# Designing a minibinder for alpha-hemoglobin-stabilizing protein

How does a small protein hold on to a surface that is both oily and charged? The site considered here, on alpha-hemoglobin-stabilizing protein, mixes hydrophobic side chains with acids, bases and the exposed backbone of a loop. Covering hydrophobic groups is generally favorable, while taking water away from polar ones carries a cost.

Target sequence: MALLQANKDLIALGMKEFSVLLNQQVFNYPLITEEDMVVVVDDWVNIYINYYRKRLTGEKQDQDRALQELRQELKTLASPFLAKYRACLESHEDLSNAVPSS

Starting binder, 89 residues long: MLFLLKKSKGFQKLPEEIQKDLLKQMKKQGFISSSGRTAWELFNEFKKAYKEYKKNPSKREEAKKLYDELARDNPKIGARIRNAGFNFQ

Predicted structure:
């Protein structure tokens, strides 16, 4: 329990930080396809997984389960973002009308 | 957009290792050009230069230079821009 709680706390922190990243709109959506954006988001997930892999504690089996849980949770957080990105591409937004959110 | 990300309080609160890896990935994927500008910044500059080229053909080279920078590090971005109708006749 206590060992899993420390890993749970790290997972919760990673999810909060990843949500901030998604809300910051760090992407060039008019320039790449949804398929390529999926790859970009997967790379973001892997960056977070590699960071937290070094910081989990406890038995290896518990650490591997925590990493699998973190990966799944980050993908779940990213799913609405990818759906919105797809919808923007399908709604006829073209590059001549694209405006960066900056 | 990367310019705004670097200034955001949320991004600045991320662990420095994550910040470095995110920026590295963005460069690898062509979101940051080899000159250090984001694809967002370059595309906005390109759109402005392309509008001037449409008004005055002698300004073709300015728009072409920005397009070449965008497409150099990510050919898929270049193809998408051309498929959207930004061409140099």
């Amino acid at each position: 329990m206590a060992l899993l709680q420390a890993n749970k706390d790290l997972i919760a922190l990673g999810m909060k930080e990843f949500s901030v990243l998604l809300n910051q709109q760090v992407f060039n959506y008019p320039l790449i396809t949804e398929e390529d954006m999926v790859v970009v988001v997967d790379d973001w997930v892997n960056i977070y997984i590699n960071y937290y892999r070094k910081r989990l504690t406890g038995e290896k089996q518990d650490q591997d389960r925590a990493l699998q849980e973190l990966r799944q949770e980050l993908k779940t957080l990213a799913s609405p973002f990818l759906a919105k990105y797809r919808a923007c591409l399908e709604s006829h937004e073209d590059l001549s009308n694209a405006v960066p959110s900056s | 957009m990367l310019f705004l990300l670097k200034k955001s309080k949320g991004f600045q609160k991320l662990p420095e290792e994550i910040q470095k890896d995110l920026l590295k990935q963005m460069k690898k994927q062509g979101f940051i050009s080899s000159s250090g500008r984001t694809a967002w910044e370059l595309f906005n500059e390109f759109k402005k230069a392309y509008k001037e080229y449409k008004k005055n053909p002698s300004k073709r080279e300015e728009a072409k230079k920005l397009y070449d920078e965008l497409a150099r590090d990510n050919p898929k971005i270049g193809a998408r821009i051309r498929n959207a109708g930004f061409n140099f006749q």

All structures and binding outcomes here come from computation, not measurement. Each mutant is compared with the template, the best design so far.

In the starting model, the binder's helix 2 lies along the target helix running from Asp36 to Arg55. Binder helices 3 and 5 meet the target loop around Leu31 and also reach Leu95, near the target's C-terminus.

## Around the target's loop

What does R80K/F86Q do, in helix 5 and the loop beyond it? It is predicted to weaken binding. The binder's Arg80 hydrogen-bonds to the backbone of target Pro30 and rests against Leu31 and Ile32, while binder Phe86 covers target Leu95. Lysine keeps the charge but lacks arginine's flat, hydrogen-bonding tip, and glutamine replaces a ring with a polar amide. The mutant cannot be placed reliably on the target, and either swap could be responsible.

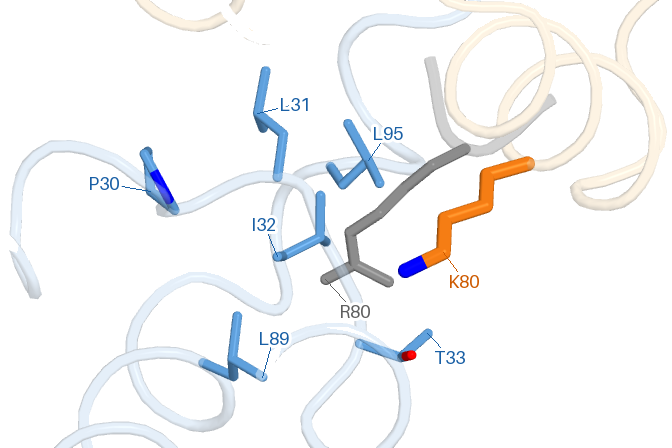
R80K beside target Pro30, Leu31 and Ile32, with the old side chain in gray, the new one in orange and target residues in blue. Here and below, any dashes link polar atoms that lie close in one sampled model; the description keeps to bonds found in a majority of the models.

How about F31K, in the loop after helix 2? This mutant is expected to be a weaker binder. The binder's Phe31 sits against target Ile32 and Val40, both hydrophobic. No dependable pose emerges for the mutant, but a reasonable inference is that those neighbors offer a charged amine nothing in exchange for its water.

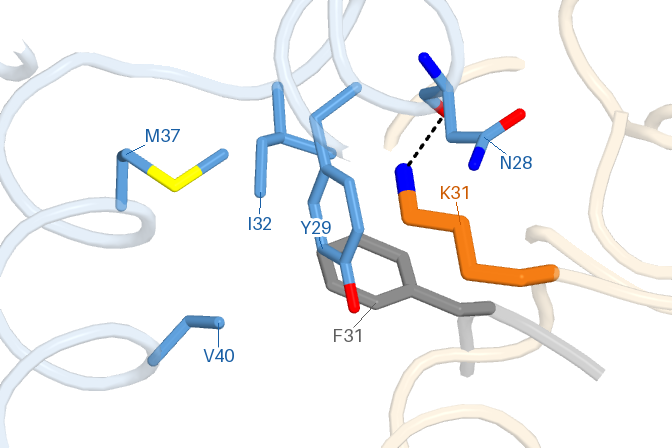
F31K, shown with target Ile32, Met37 and Val40.

## Helix 2 and the binder's tail

What follows from I18Y, in helix 2? The mutant is predicted to bind worse. The binder's Ile18 nestles against target Tyr48 and Tyr51. A long, rigid ring may not fit where the compact branched chain does, although the mutant's placement is too uncertain to show this.

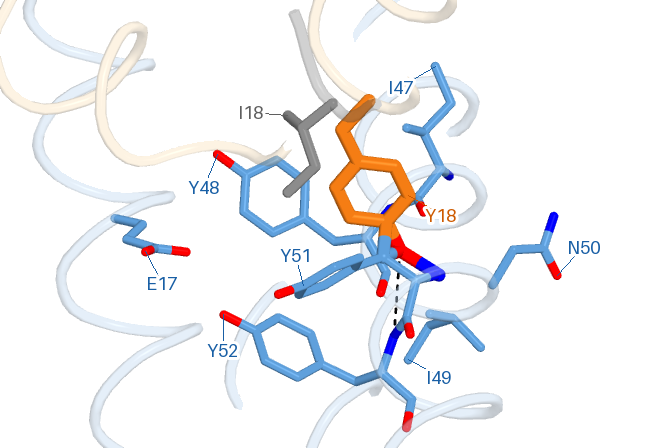
I18Y near target Ile47, Tyr48 and Tyr51.

Does F86Y, in the binder's tail, make a difference? Predicted binding stays about the same. The ring trades its contact with target Leu95 for one with Val99, and elsewhere binder Gln25 loses touch with target Ile47. The tail seems to accommodate an added hydroxyl, but the swap is not kept.

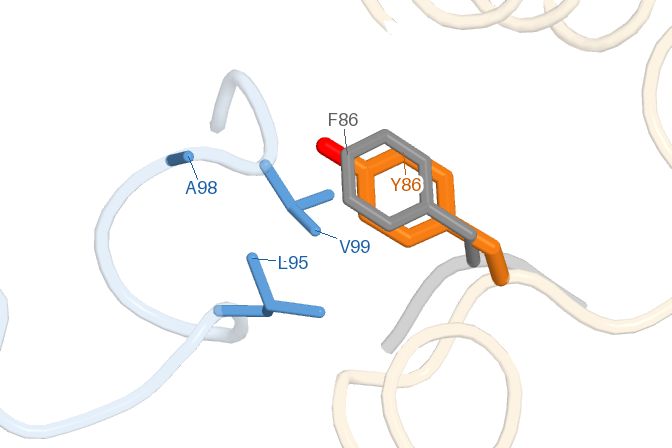
F86Y with target Leu95, Ala98 and Val99, the old binder overlaid on the new pose.

What happens when D21P puts a proline in helix 2? Binding is predicted to change little. Like the aspartate, the proline lies against target Ile47. The salt bridge from binder Glu17 to target Lys54 disappears, as does the contact of binder Gln25 with target Ile47. Proline often disturbs helices, yet no net cost shows here.

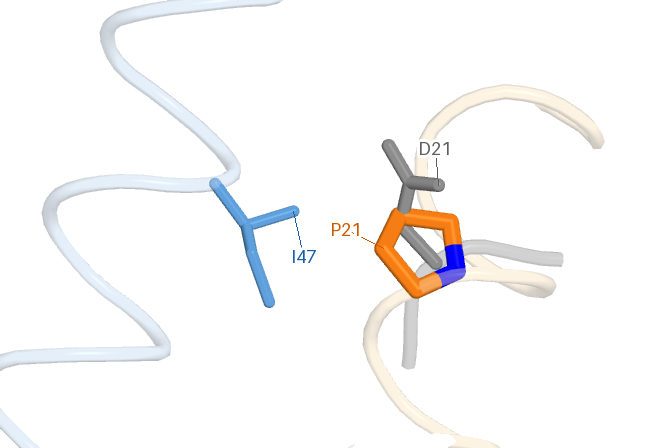
D21P next to target Ile47.

And D21A, at the same position? This mutant is expected to bind about as well as the template. Alanine also touches target Ile47, which suggests that the contact needs only the base of the side chain and no carboxylate. Neither swap is carried forward.

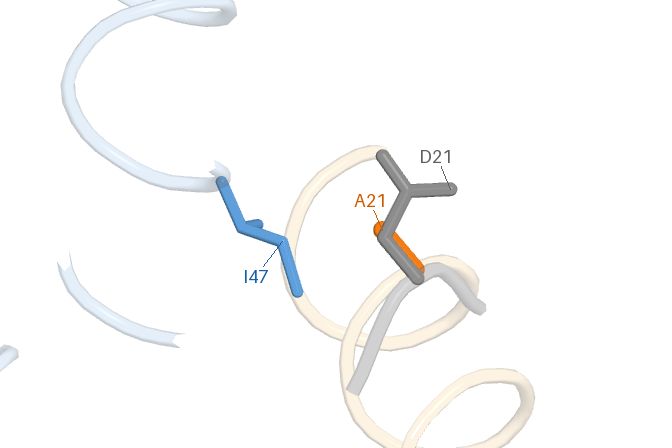
D21A next to target Ile47.

## Helices 3 and 2

What would you expect from W40T/K47D, both in helix 3? Predicted binding is essentially unchanged. The binder's Trp40 spreads over target Phe27, Asn28 and Tyr29, whereas threonine only grazes Leu31. Binder position 47 stays at the fringe: lysine brushes target Ala98, and aspartate brushes Tyr29, Leu95, Ser96 and Ala98. Binder Leu22 gains a contact with target Ile47, but the contacts do not really explain why losing so large a ring is tolerated. The starting design remains the template.

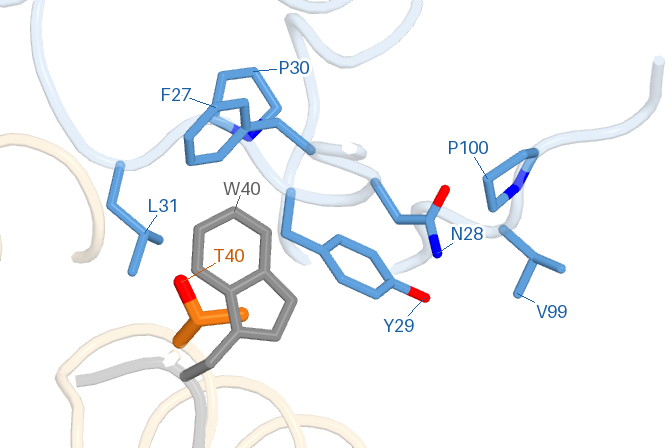
W40T alongside target Phe27, Asn28, Tyr29 and Leu31.

How does E17Y, early in helix 2, fare? It is predicted to bind far worse. The binder's Glu17 leans on target Tyr51 and forms salt bridges with Lys54 and Arg55. Tyrosine has no charge to offer them, and the mutant yields no trustworthy pose. Since D21P loses the Lys54 bridge without evident cost, the likelier trouble is losing the charge pairing altogether, or adding bulk.

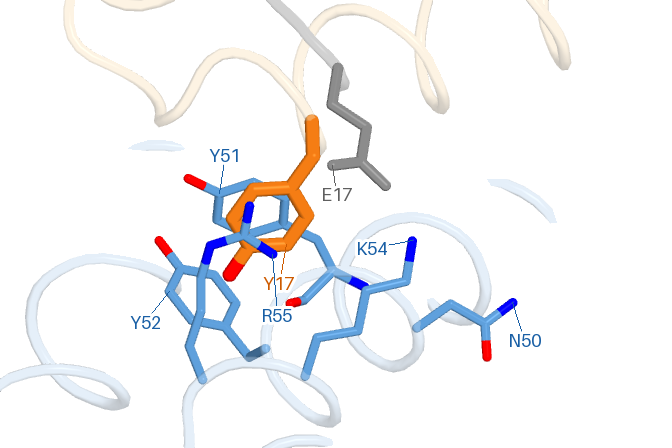
E17Y with target Tyr51, Lys54 and Arg55, the mutant overlaid on the earlier design's pose.

What about Q25S, farther along helix 2? This swap is predicted to strengthen binding. Glutamine lies against target Asp43 and Ile47, whereas serine hydrogen-bonds to Asp43. The short side chain plausibly holds its hydroxyl near the carboxylate with little flexibility to lose. A new contact between binder Tyr50 and target Pro100 may also help. The Q25S mutant becomes the template.

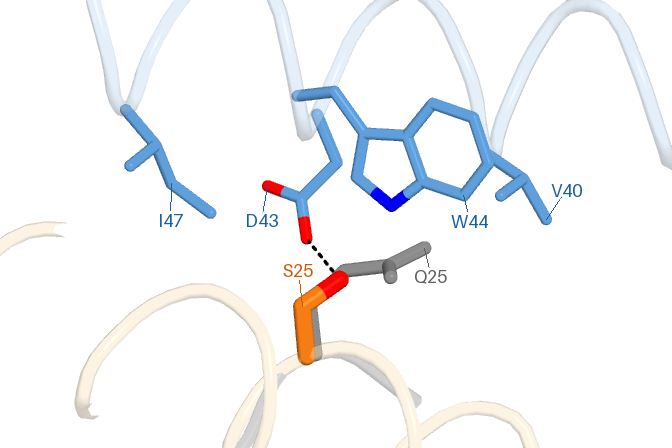
Q25S among target Val40, Asp43, Trp44 and Ile47.

## Helices 3 and 5 at the target's loop

Where does F43L, in helix 3, take this template? The mutant is expected to be a weaker binder. In the template, binder Phe43 spans target Tyr29, Leu31 and Leu95. Leucine keeps the loop contacts but misses Leu95. Binder Tyr50 also leaves target Pro100, and binder Arg80 loses its hydrogen bond to target Pro30. The larger ring may be needed to bridge the target's loop and C-terminal region.

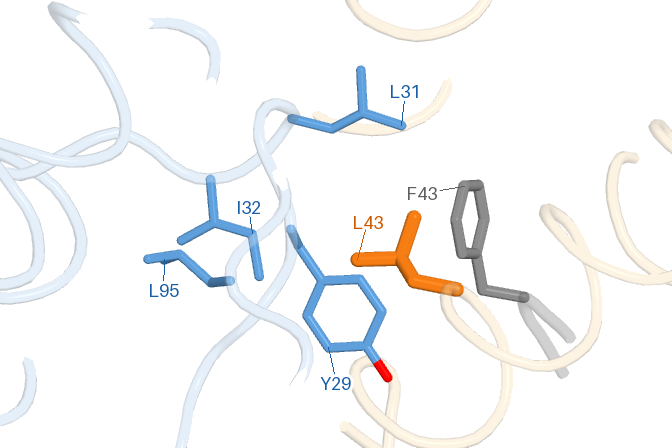
F43L with target Tyr29, Leu31, Ile32 and Leu95.

What does R80F do on its own in helix 5? It is predicted to weaken binding. Phenylalanine touches target Leu95, giving up arginine's hydrogen bond to Pro30 and its packing against Leu31 and Ile32. The binder shifts, its Trp40 gaining target Tyr29 and its Tyr50 losing target Pro100. A ring with no hydrogen-bond donor apparently cannot hold the loop as arginine does.

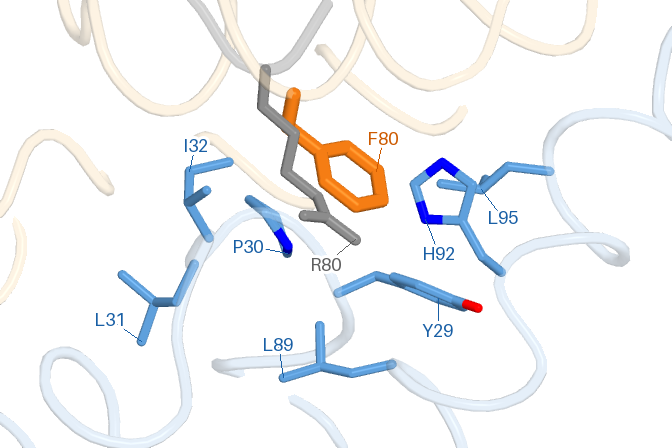
R80F amid target Pro30, Leu31, Ile32 and Leu95.

Suppose the swaps are R80A/F86A instead? This mutant is predicted to bind worse. Binder Ala80 loses arginine's hold on the loop and only skims target Leu95. Binder Phe86, which in this template lies on target Ala98 and Val99, becomes an alanine that scarcely reaches Val99. As the pose moves, binder Ile77 slides from target Leu31 to Pro30, and binder Phe31 meets target Tyr29. Both swaps remove contact surface, so their effects cannot be separated.

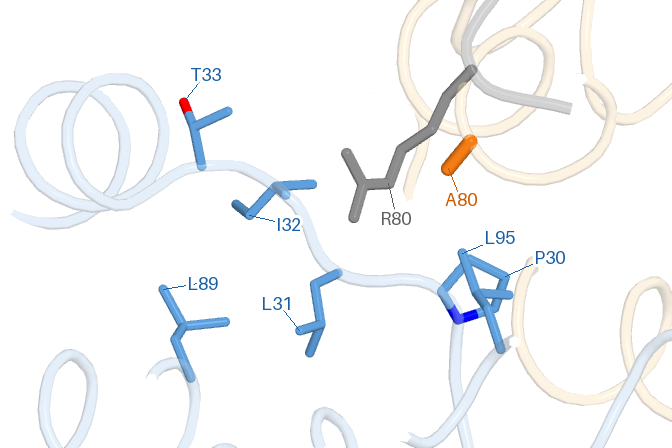
R80A, shown with target Pro30, Leu31, Ile32 and Leu95.

How does R80Y compare with the template? It is expected to be a weaker binder. Tyrosine retains contact with target Leu31, but its hydroxyl does not reproduce the bond to Pro30. The binder settles differently: its Phe11 and Phe31 reach target Leu21 and Gln25, respectively, its Ser25 hydrogen-bonds to target Trp44, and its Ala84 leaves target Leu95. Carrying a donor seems insufficient without arginine's reach and geometry.

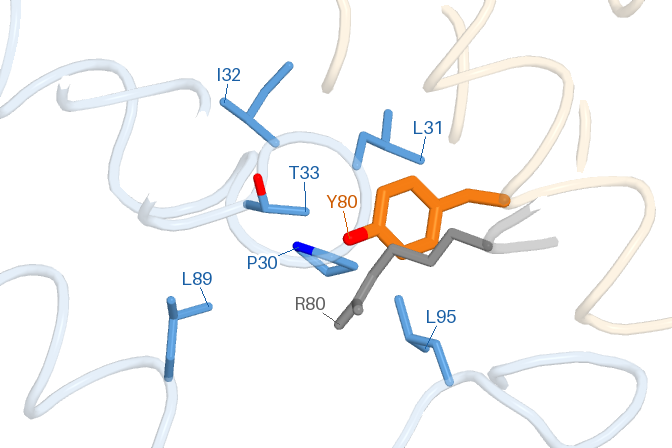
R80Y beside target Pro30, Leu31 and Ile32.

What comes of D21E/R80D, in helices 2 and 5? The pair is predicted to weaken binding greatly. Binder Glu21 still touches target Ile47, while binder Asp80 keeps only target Leu31. The pose shifts, parting binder Ile77 from target Ile32 and binder Ala84 from target Leu95. Aspartate cannot donate a hydrogen bond to a backbone carbonyl, and the earlier mutants make R80D the likelier cause, though it is not isolated here. The template still carries only Q25S.

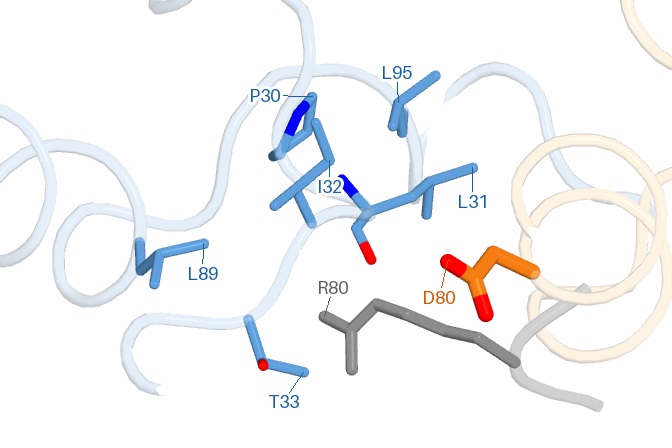
R80D near target Pro30, Leu31, Ile32 and Leu95.

## The end of helix 2 and the N-terminal segment

What is the effect of Q29R, at the end of helix 2? The mutant is predicted to bind better. In the template, binder Gln29 rests on target Val40, whereas arginine forms a salt bridge with target Asp43. A positive charge probably suits this acidic stretch better than a neutral amide does. Q29R joins Q25S in the template.

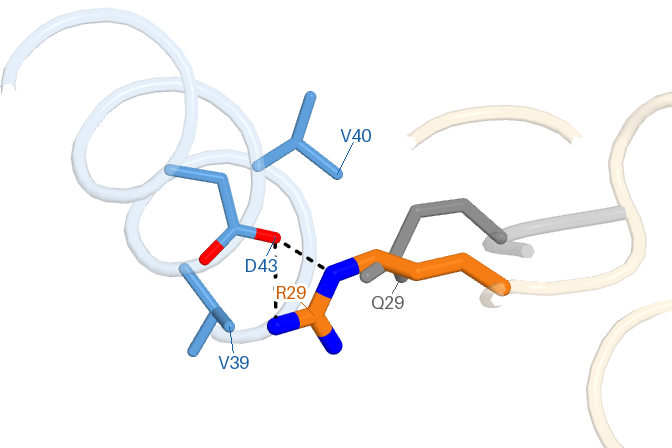
Q29R with target Val39, Val40 and Asp43.

And K9P/F31L, in helix 1 and the loop after helix 2? This mutant is expected to be a stronger binder. Binder Lys9 has no lasting target contact, but proline sits against target Gln24. The binder's new Leu31 keeps target Ile32 and releases Val40.

The binder's N-terminal contacts also rearrange. Its Leu5 meets target Trp44, its Gly10 backbone hydrogen-bonds to target Gln24, and its Phe11 meets target Leu21. In exchange, binder Ser8, Pro15 and Leu22 lose, respectively, a hydrogen bond to target Gln24 and packing against target Glu17 and Leu21. Proline may steady the start of helix 1 while leucine keeps position 31 hydrophobic, but neither can be credited alone. Both are kept.

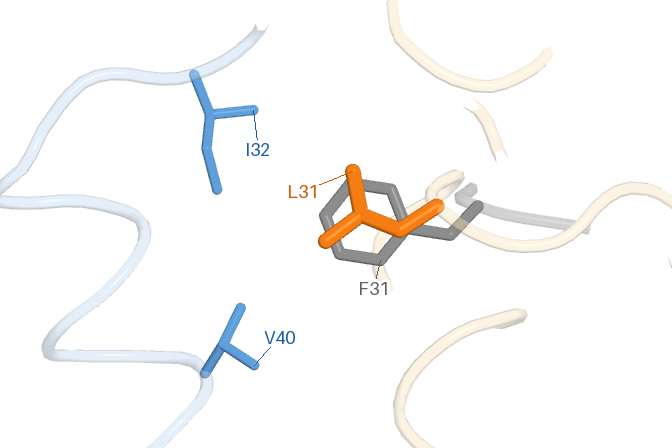
F31L beside target Ile32 and Val40.

## The whole interface

The best design carries K9P/Q25S/Q29R/F31L. It is predicted to bind far better than the starting design, and its interface is modelled with confidence.

Final sequence: MLFLLKKSPGFQKLPEEIQKDLLKSMKKRGLISSSGRTAWELFNEFKKAYKEYKKNPSKREEAKKLYDELARDNPKIGARIRNAGFNFQ

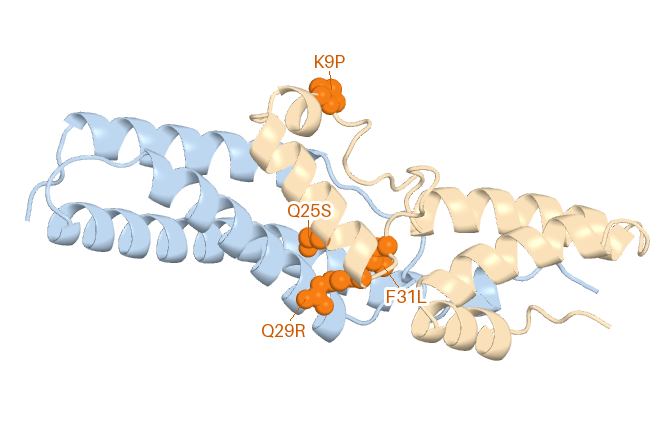
The final complex, with the target in pale blue, the binder in pale orange and side chains that differ from the start as orange spheres.

So what does this target want from a binder? Along the target's helix, the predictions favor matched charges on either side of compact hydrophobic packing. That means an acid at binder position 17 for target Lys54 and Arg55, isoleucine at 18 against the target's tyrosines, and serine at 25 and arginine at 29 for target Asp43.

At the target's loop, they favor the binder's Arg80 for hydrogen bonding to backbone, its Phe43 for reaching across to target Leu95, and a hydrophobic residue at binder position 31, where leucine is favored in combination with Pro9. Binder positions 21 and 86, and 40 and 47 together, tolerate some change, though at 86 only another aromatic ring is tested alone.

The predictions argue against tyrosine at binder position 17 or 18, lysine at 31, trimming Phe43 to leucine, and replacing Arg80.